Client: The target is a putative pre-16S rRNA nuclease from Chloroflexota: MSGRILAVDPGEKRIGLAISDETACIANPLGVVTHTARDADAQTVAQIAAENQAARIIVGQALDASGEVGPAARKAQRFADALRLHTDLPVELWDESGSTKAAQSARREMGVSRKKRSGHLDDLAAAIILQTYLDAKHD

The starting nanobody, numbered sequentially along its chain, is: QLQLVESGGGLVQAGGSLRLSCTASGSLALMGWFRQGPGKEREFVAVITKSGTFAYYVDSVKGRFTISRDNAKNTLYLQMNSLKSEDTAVYYCAASNGLHVNDIEYWGKGTRVTVSS

The two are predicted to dock like this:
């Protein structure tokens, strides 16, 4: 895999962004975009991807506690669709709960409600998501 | 449920070193350290994924702190070198089943680190 990869973590109030190096080996936090409207946010993210010479975009998709597509995952899907209207770059959805490799960790059947977060960590969350993606592709 | 128990805190002179440990009662996808200094909000320090291949640090500790984990022992470590007075804080072990460092599910009770001049 070559070229920089931009990762997007589409949160309710903030969108976290991370970018890889040109060899797609190391993820770094890039920044945070305050959510306004899906199409406007997608335009902003597409512009950031172009400015950073990204070769592809991944959008984090948080499945629910049962491993099914819930409201958060559907929001990620709609954001990916909006991105595709504003860029020619490949846009891929990536499962934040983990792929087959994350299946080795405990898959909880009982949901634990998430707490609200400071926006200071949203780009770091995107970087962790991206790094897991990069690690999976290099195996 | 999941228990996180920190240890290794203490009083150390500036320029010194400490190693923090956190023992978890189970295995988790993401583990890390946060800290809260006097009169400050809790802040991110470092995080490491289950593979242990890659770690992220707040800029103020890069090159001085090293995070690692021993998955066989369910233990997280923070090696703190070249300590500064601004590193004085209660250090909290943090863990999550997911990858969202901005949405930590489990917290330890903390271990105090005091760096004297």
């Amino acid at each position: 895999m070559s070229g920089r990869i931009l990762a997007v973590d589409p949160g309710e109030k903030r969108i976290g962004l991370a970018i890889s190096d040109e060899t797609a080996c190391i993820a770094n936090p890039l920044g945070v975009v305050t959510h306004t409207a899906r199409d406007a946010d997608a335009q902003t993210v597409a512009q950031i991807a172009a400015e950073n010479q990204a070769a592809r975009i991944i959008v984090g998709q948080a499945l629910d506690a049962s491993g099914e597509v819930g409201p958060a995952a559907r929001k990620a899907q709609r954001f990916a669709d909006a991105l595709r209207l504003h860029t020619d770059l490949p846009v891929e959805l990536w499962d934040e709960s983990g792929s087959t490799k994350a299946a080795q960790s405990a898959r909880r059947e009982m949901g634990v409600s998430r707490k609200k977060r400071s926006g200071h960590l949203d780009d770091l969350a995107a970087a962790i998501i991206l790094q897991t993606y990069l690690d999976a592709k290099h195996d | 449920q999941l228990q996180l128990v920190e240890s290794g805190g203490g009083l150390v002179q500036a320029g010194g070193s400490l190693r923090l440990s956190c023992t978890a009662s189970g295995s988790l996808a993401l583990m890390g350290w946060f800290r809260q200094g006097p009169g400050k909000e809790r802040e991110f320090v470092a995080v490491i994924t289950k593979s242990g291949t890659f770690a992220y640090y707040v800029d103020s500790v890069k090159g001085r702190f090293t995070i690692s984990r021993d998955n066989a022992k369910n233990t997280l470590y923070l090696q703190m070198n070249s300590l500064k007075s601004e590193d004085t804080a209660v250090y909290y072990c943090a863990a999550s089943n997911g990858l969202h460092v901005n949405d930590i599910e489990y917290w330890g009770k903390g271990t105090r680190v005091t760096v004297s001049s």

Every structure and binding outcome discussed here is a computational prediction, not a measurement.

What happens with the binder replacements N97L and N102H?

Consultant: N97 has no consistent target contact, while N102 rests against target L121 and hydrogen bonds to target D122. The mutant ranks worse than the start, which remains the parent, the design each new mutant is made from. No reliable binding pose emerges, and this pair alone cannot assign blame.

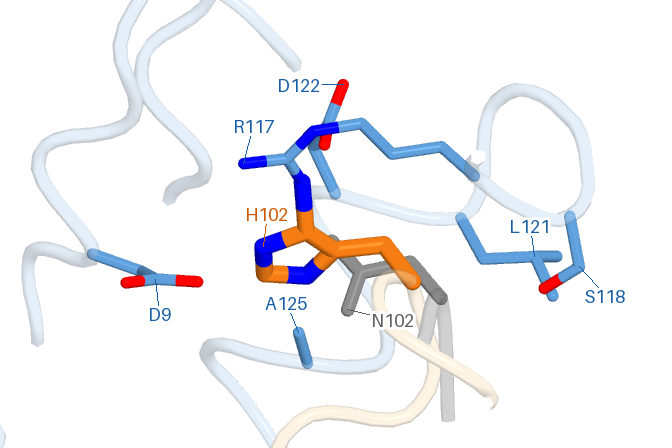
N102H near target L121 and D122, with the old side chain gray, the new one orange and target residues blue. Throughout, dashed lines are the polar contacts of just the one model drawn; the text goes by what most predictions agree on, which may be fewer bonds.

Client: And N102H alone?

Consultant: This replaces the same partner of target L121 and D122, and the calculation disfavors it. The pose is again uncertain; histidine's ring may not reproduce the amide's hydrogen-bond geometry.

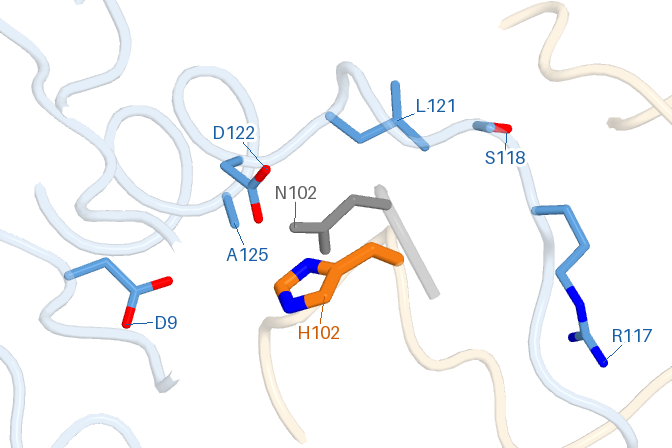
N102H beside target R117, L121 and D122.

Client: What about L99V with H100D?

Consultant: L99 touches target I128, I129 and T132, and H100 hydrogen bonds to target E96. The mutant ranks worse and has no dependable pose. Valine has less reach, and aspartate could repel E96, but their effects are not separated.

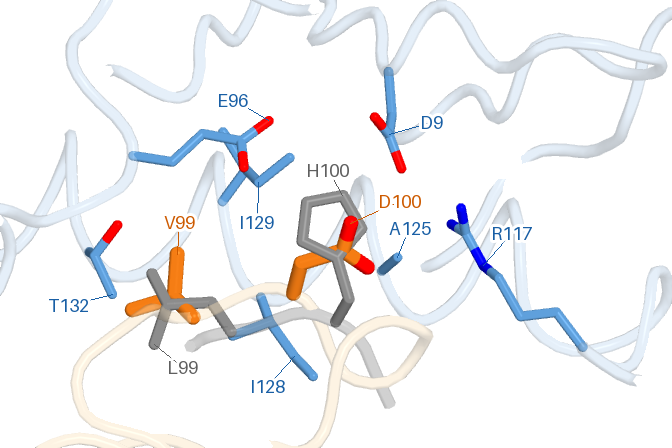
L99V and H100D near target E96, I128, I129 and T132.

Client: How does V101I fare?

Consultant: V101 sits against the target's helical residues L124, A125 and I128. Isoleucine is disfavored, with no convincing placement of the nanobody. The spot may be too snug for an extra carbon.

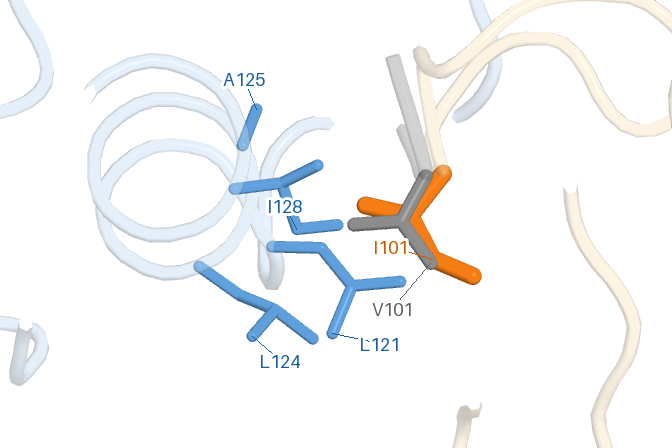
V101I among target L124, A125 and I128.

Client: And N102Y with D103N?

Consultant: N102 contacts target L121 and D122, and D103 forms a salt bridge with target R114. The pair ranks worse, leaving the pose unresolved. Tyrosine's bulk, the lost negative charge or both could be responsible.

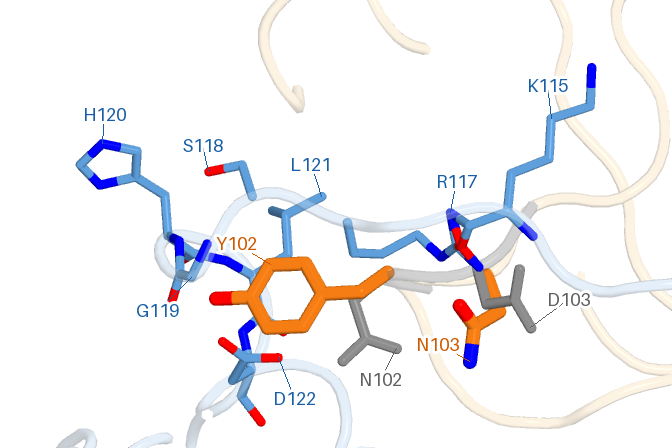
N102Y and D103N overlaid on the parent's pose, near target R117, L121 and D122.

Client: What does N102S do?

Consultant: It swaps the amide beside target L121 and D122 for a hydroxyl, and is disfavored by the calculation. No trustworthy pose results. Since both smaller serine and larger histidine lose ground, asparagine's particular length and hydrogen bonding probably matter.

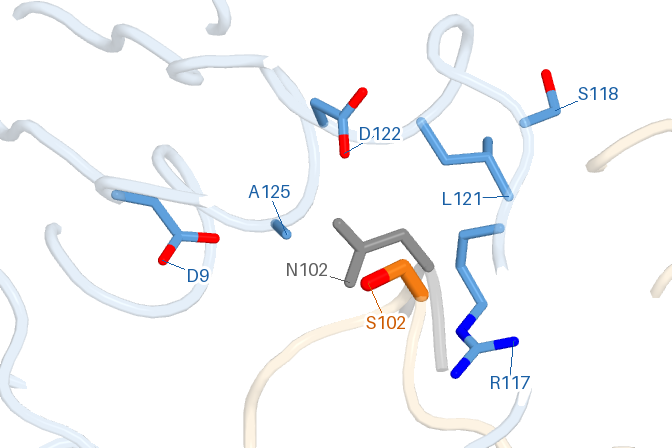
N102S overlaid on the parent's pose, beside target L121 and D122.

Client: How about V47D with Y106R?

Consultant: V47 touches target I128, while Y106 has no lasting contact. This mutant ranks worse and cannot be placed reliably. A charge against a hydrophobic side chain is plausibly costly, though Y106R may contribute.

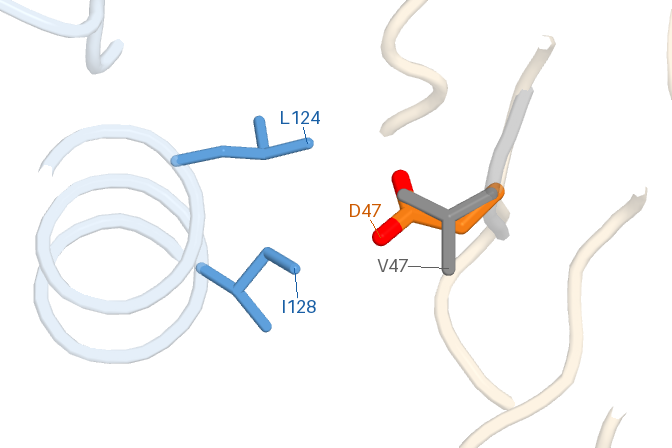
V47D overlaid on the parent's pose, near target L124 and I128.

Client: What happens with A29F?

Consultant: A29 makes no consistent contact with the target. The mutant ranks far better and becomes the parent. Binder F29 lies against target T132, the pose shifts, and binder F54 gains contacts with target L124 and A127. The aromatic ring probably fills space that alanine leaves empty, helping seat the nanobody along the helix.

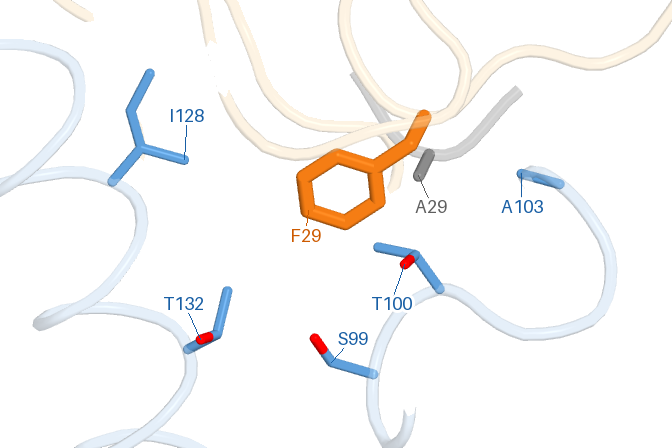
A29F near target T100, I128 and T132.

Client: And N97Q with D103S?

Consultant: In the new parent, N97 touches target A103, while binder D103 forms a salt bridge with target R107 and leans on target R117. The ranking is essentially unchanged, so the parent stays. Q97 reaches target A103 and A106, and S103 hydrogen bonds to the backbone of target K115. These contacts may offset the lost salt bridge.

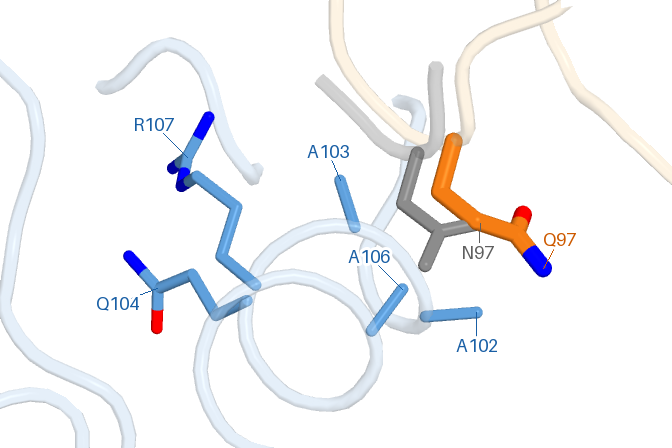
N97Q beside target A103, A106 and R107.

Client: What about T53S with H100R?

Consultant: T53 hydrogen bonds to target D135, and H100 to target D9 and E96. The mutant ranks about level with the parent and is not carried forward. S53 keeps its hydrogen bond, while R100 forms salt bridges with D9 and E96 and touches target A125. Both replacements seem to preserve the pairing with acidic residues.

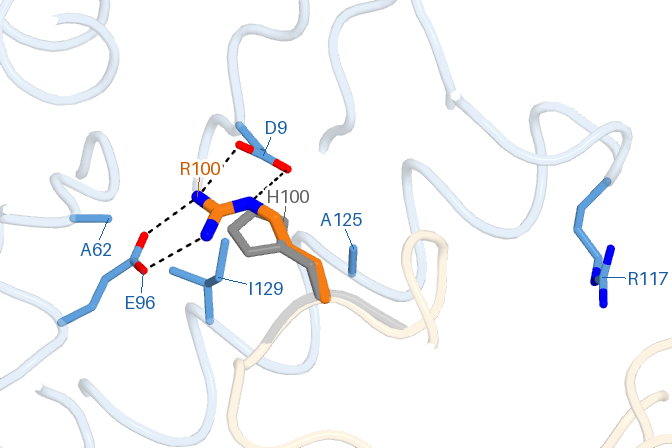
H100R near target D9, E96 and A125.

Client: How does L99Y do?

Consultant: L99 lies against target E96, I128, I129 and T132. Tyrosine is disfavored by the calculation. It keeps those neighbors, and binder D103 gains contact with target R114, but binder H100 loses its hydrogen bond to E96. The bulky ring may disturb the adjacent histidine.

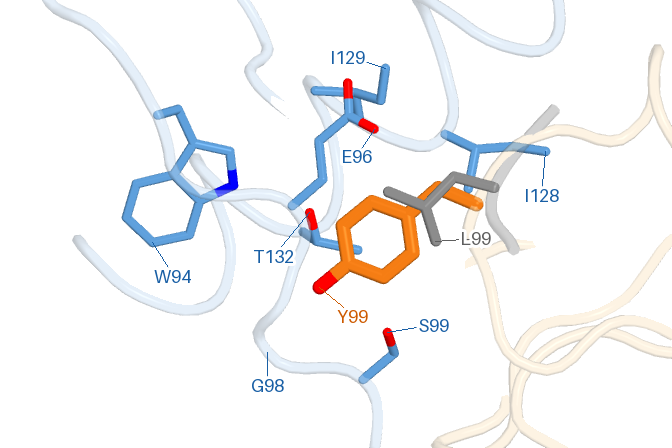
L99Y among target E96, I128, I129 and T132.

Client: And H100I?

Consultant: H100 hydrogen bonds to target D9 and E96. This mutant ranks far worse, with no credible pose. Isoleucine's side chain cannot bond to either carboxylate, which would explain why arginine is tolerated here and isoleucine is not.

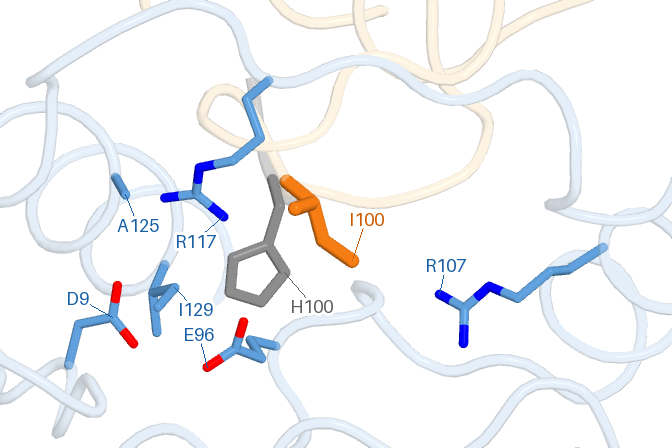
H100I beside target D9 and E96.

Client: What does D103K do?

Consultant: D103 pairs with target R107 and touches target R117. Lysine ranks worse. It finds no stable partner, and binder H100 loses its bond to target E96. Repulsion from the arginines is a likely cause, given that neutral serine is tolerated alongside N97Q.

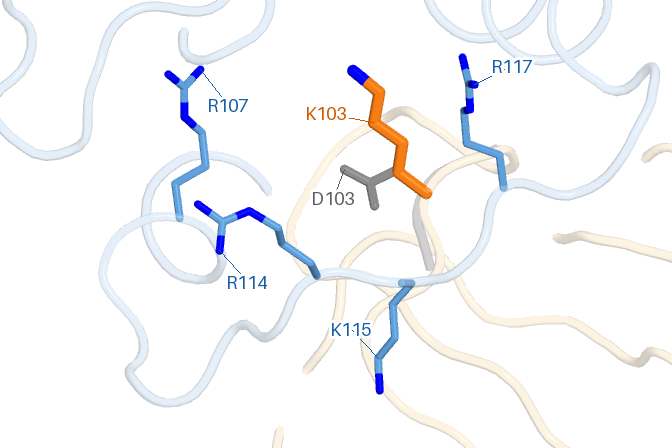
D103K near target R107, R114, K115 and R117.

Client: How about S96N with L99P?

Consultant: Binder S96 has no persistent target contact, and L99 touches target E96, I128, I129 and T132. The calculation favors this mutant, making it the parent. N96 likewise has no target partner, P99 keeps all those contacts except T132, and binder F29 gains target I128. Proline may stiffen the loop in a useful shape, but neither replacement can be credited alone.

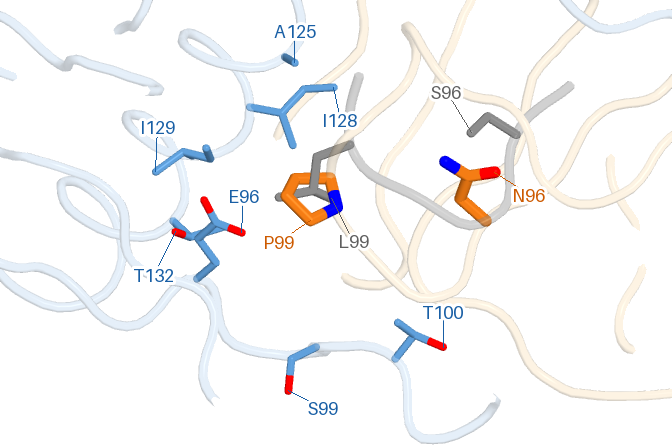
L99P and S96N, with target E96, I128, I129 and T132.

Client: And T49I?

Consultant: T49 only grazes target I128. The mutant ranks better and takes over as parent. I49 now rests against I128, and binder S51 gains a hydrogen bond to target D135. A larger, nonpolar side chain probably suits this hydrophobic face of the helix better than threonine does.

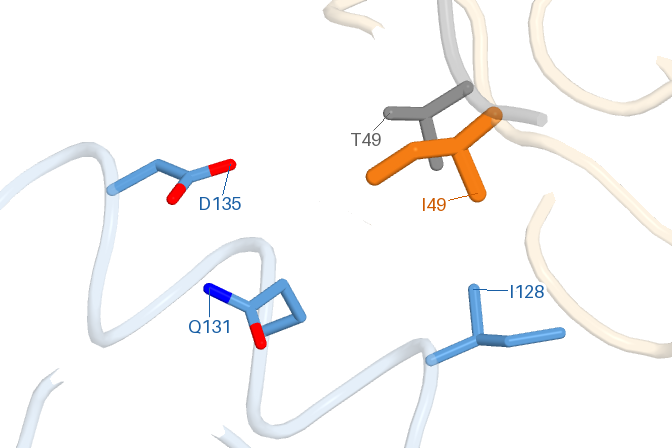
T49I near target I128, Q131 and D135.

Client: What happens with Y56P?

Consultant: Y56 lies against target P29 and L124. Proline is strongly disfavored. It retains only L124, and the pose shifts: binder S51 and T53 lose contacts with target D135, and binder F54 loses L124. Removing the ring and constraining the backbone probably unsettle this whole stretch.

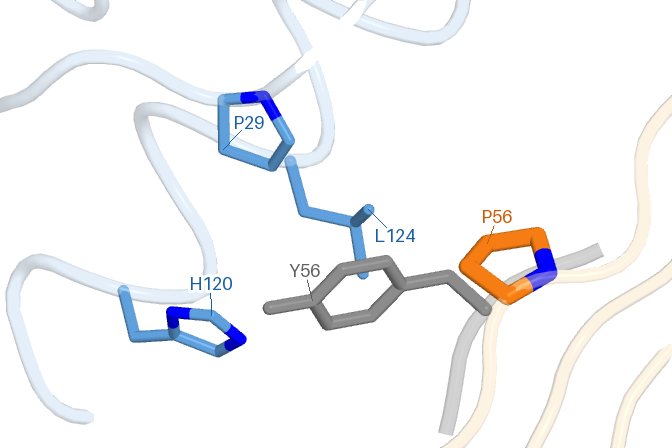
Y56P beside target P29 and L124.

Client: Which design ranks best overall?

Consultant: The one carrying A29F, T49I, S96N and L99P. It ranks far better than the start, and its interface is predicted with confidence: QLQLVESGGGLVQAGGSLRLSCTASGSLFLMGWFRQGPGKEREFVAVIIKSGTFAYYVDSVKGRFTISRDNAKNTLYLQMNSLKSEDTAVYYCAANNGPHVNDIEYWGKGTRVTVSS

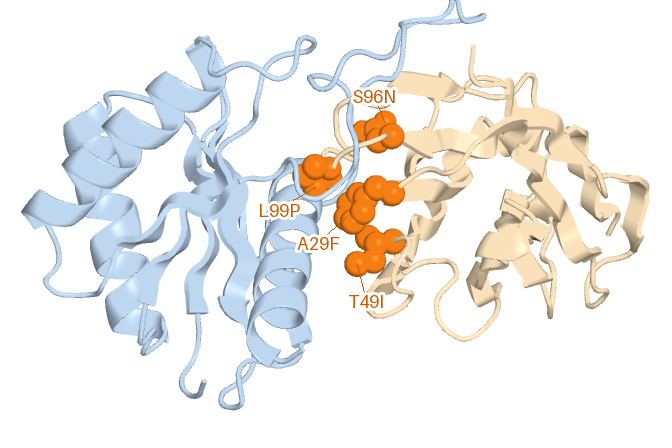
The final complex, with the target pale blue, the binder pale orange and side chains that differ from the start as orange spheres.

Client: So what does this target want from a binder?

Consultant: The predictions favor hydrophobic coverage of the target's helical surface from L121 to T132. Binder F29, L30, I49, F54, P99 and V101 converge on target I128, while binder F34 and F44 cover target L121, and binder Y56 spans target P29 and L124. Size matters at these binder positions: phenylalanine is favored at 29, isoleucine at 49, valine at 101 and tyrosine at 56, as is proline at 99 together with asparagine at 96.

Around that core, they favor hydrogen-bond donors facing the target's acids: histidine or arginine at binder position 100 near D9 and E96, asparagine at 102 for D122, and hydroxyls at 51 and 53 for D135.

They disfavor isoleucine at 100 and proline at 56 most strongly, and also tyrosine at 99, isoleucine at 101, histidine or serine at 102, and lysine at 103. Aspartate at 47 or 100 looks unpromising too, although each appears only alongside another replacement.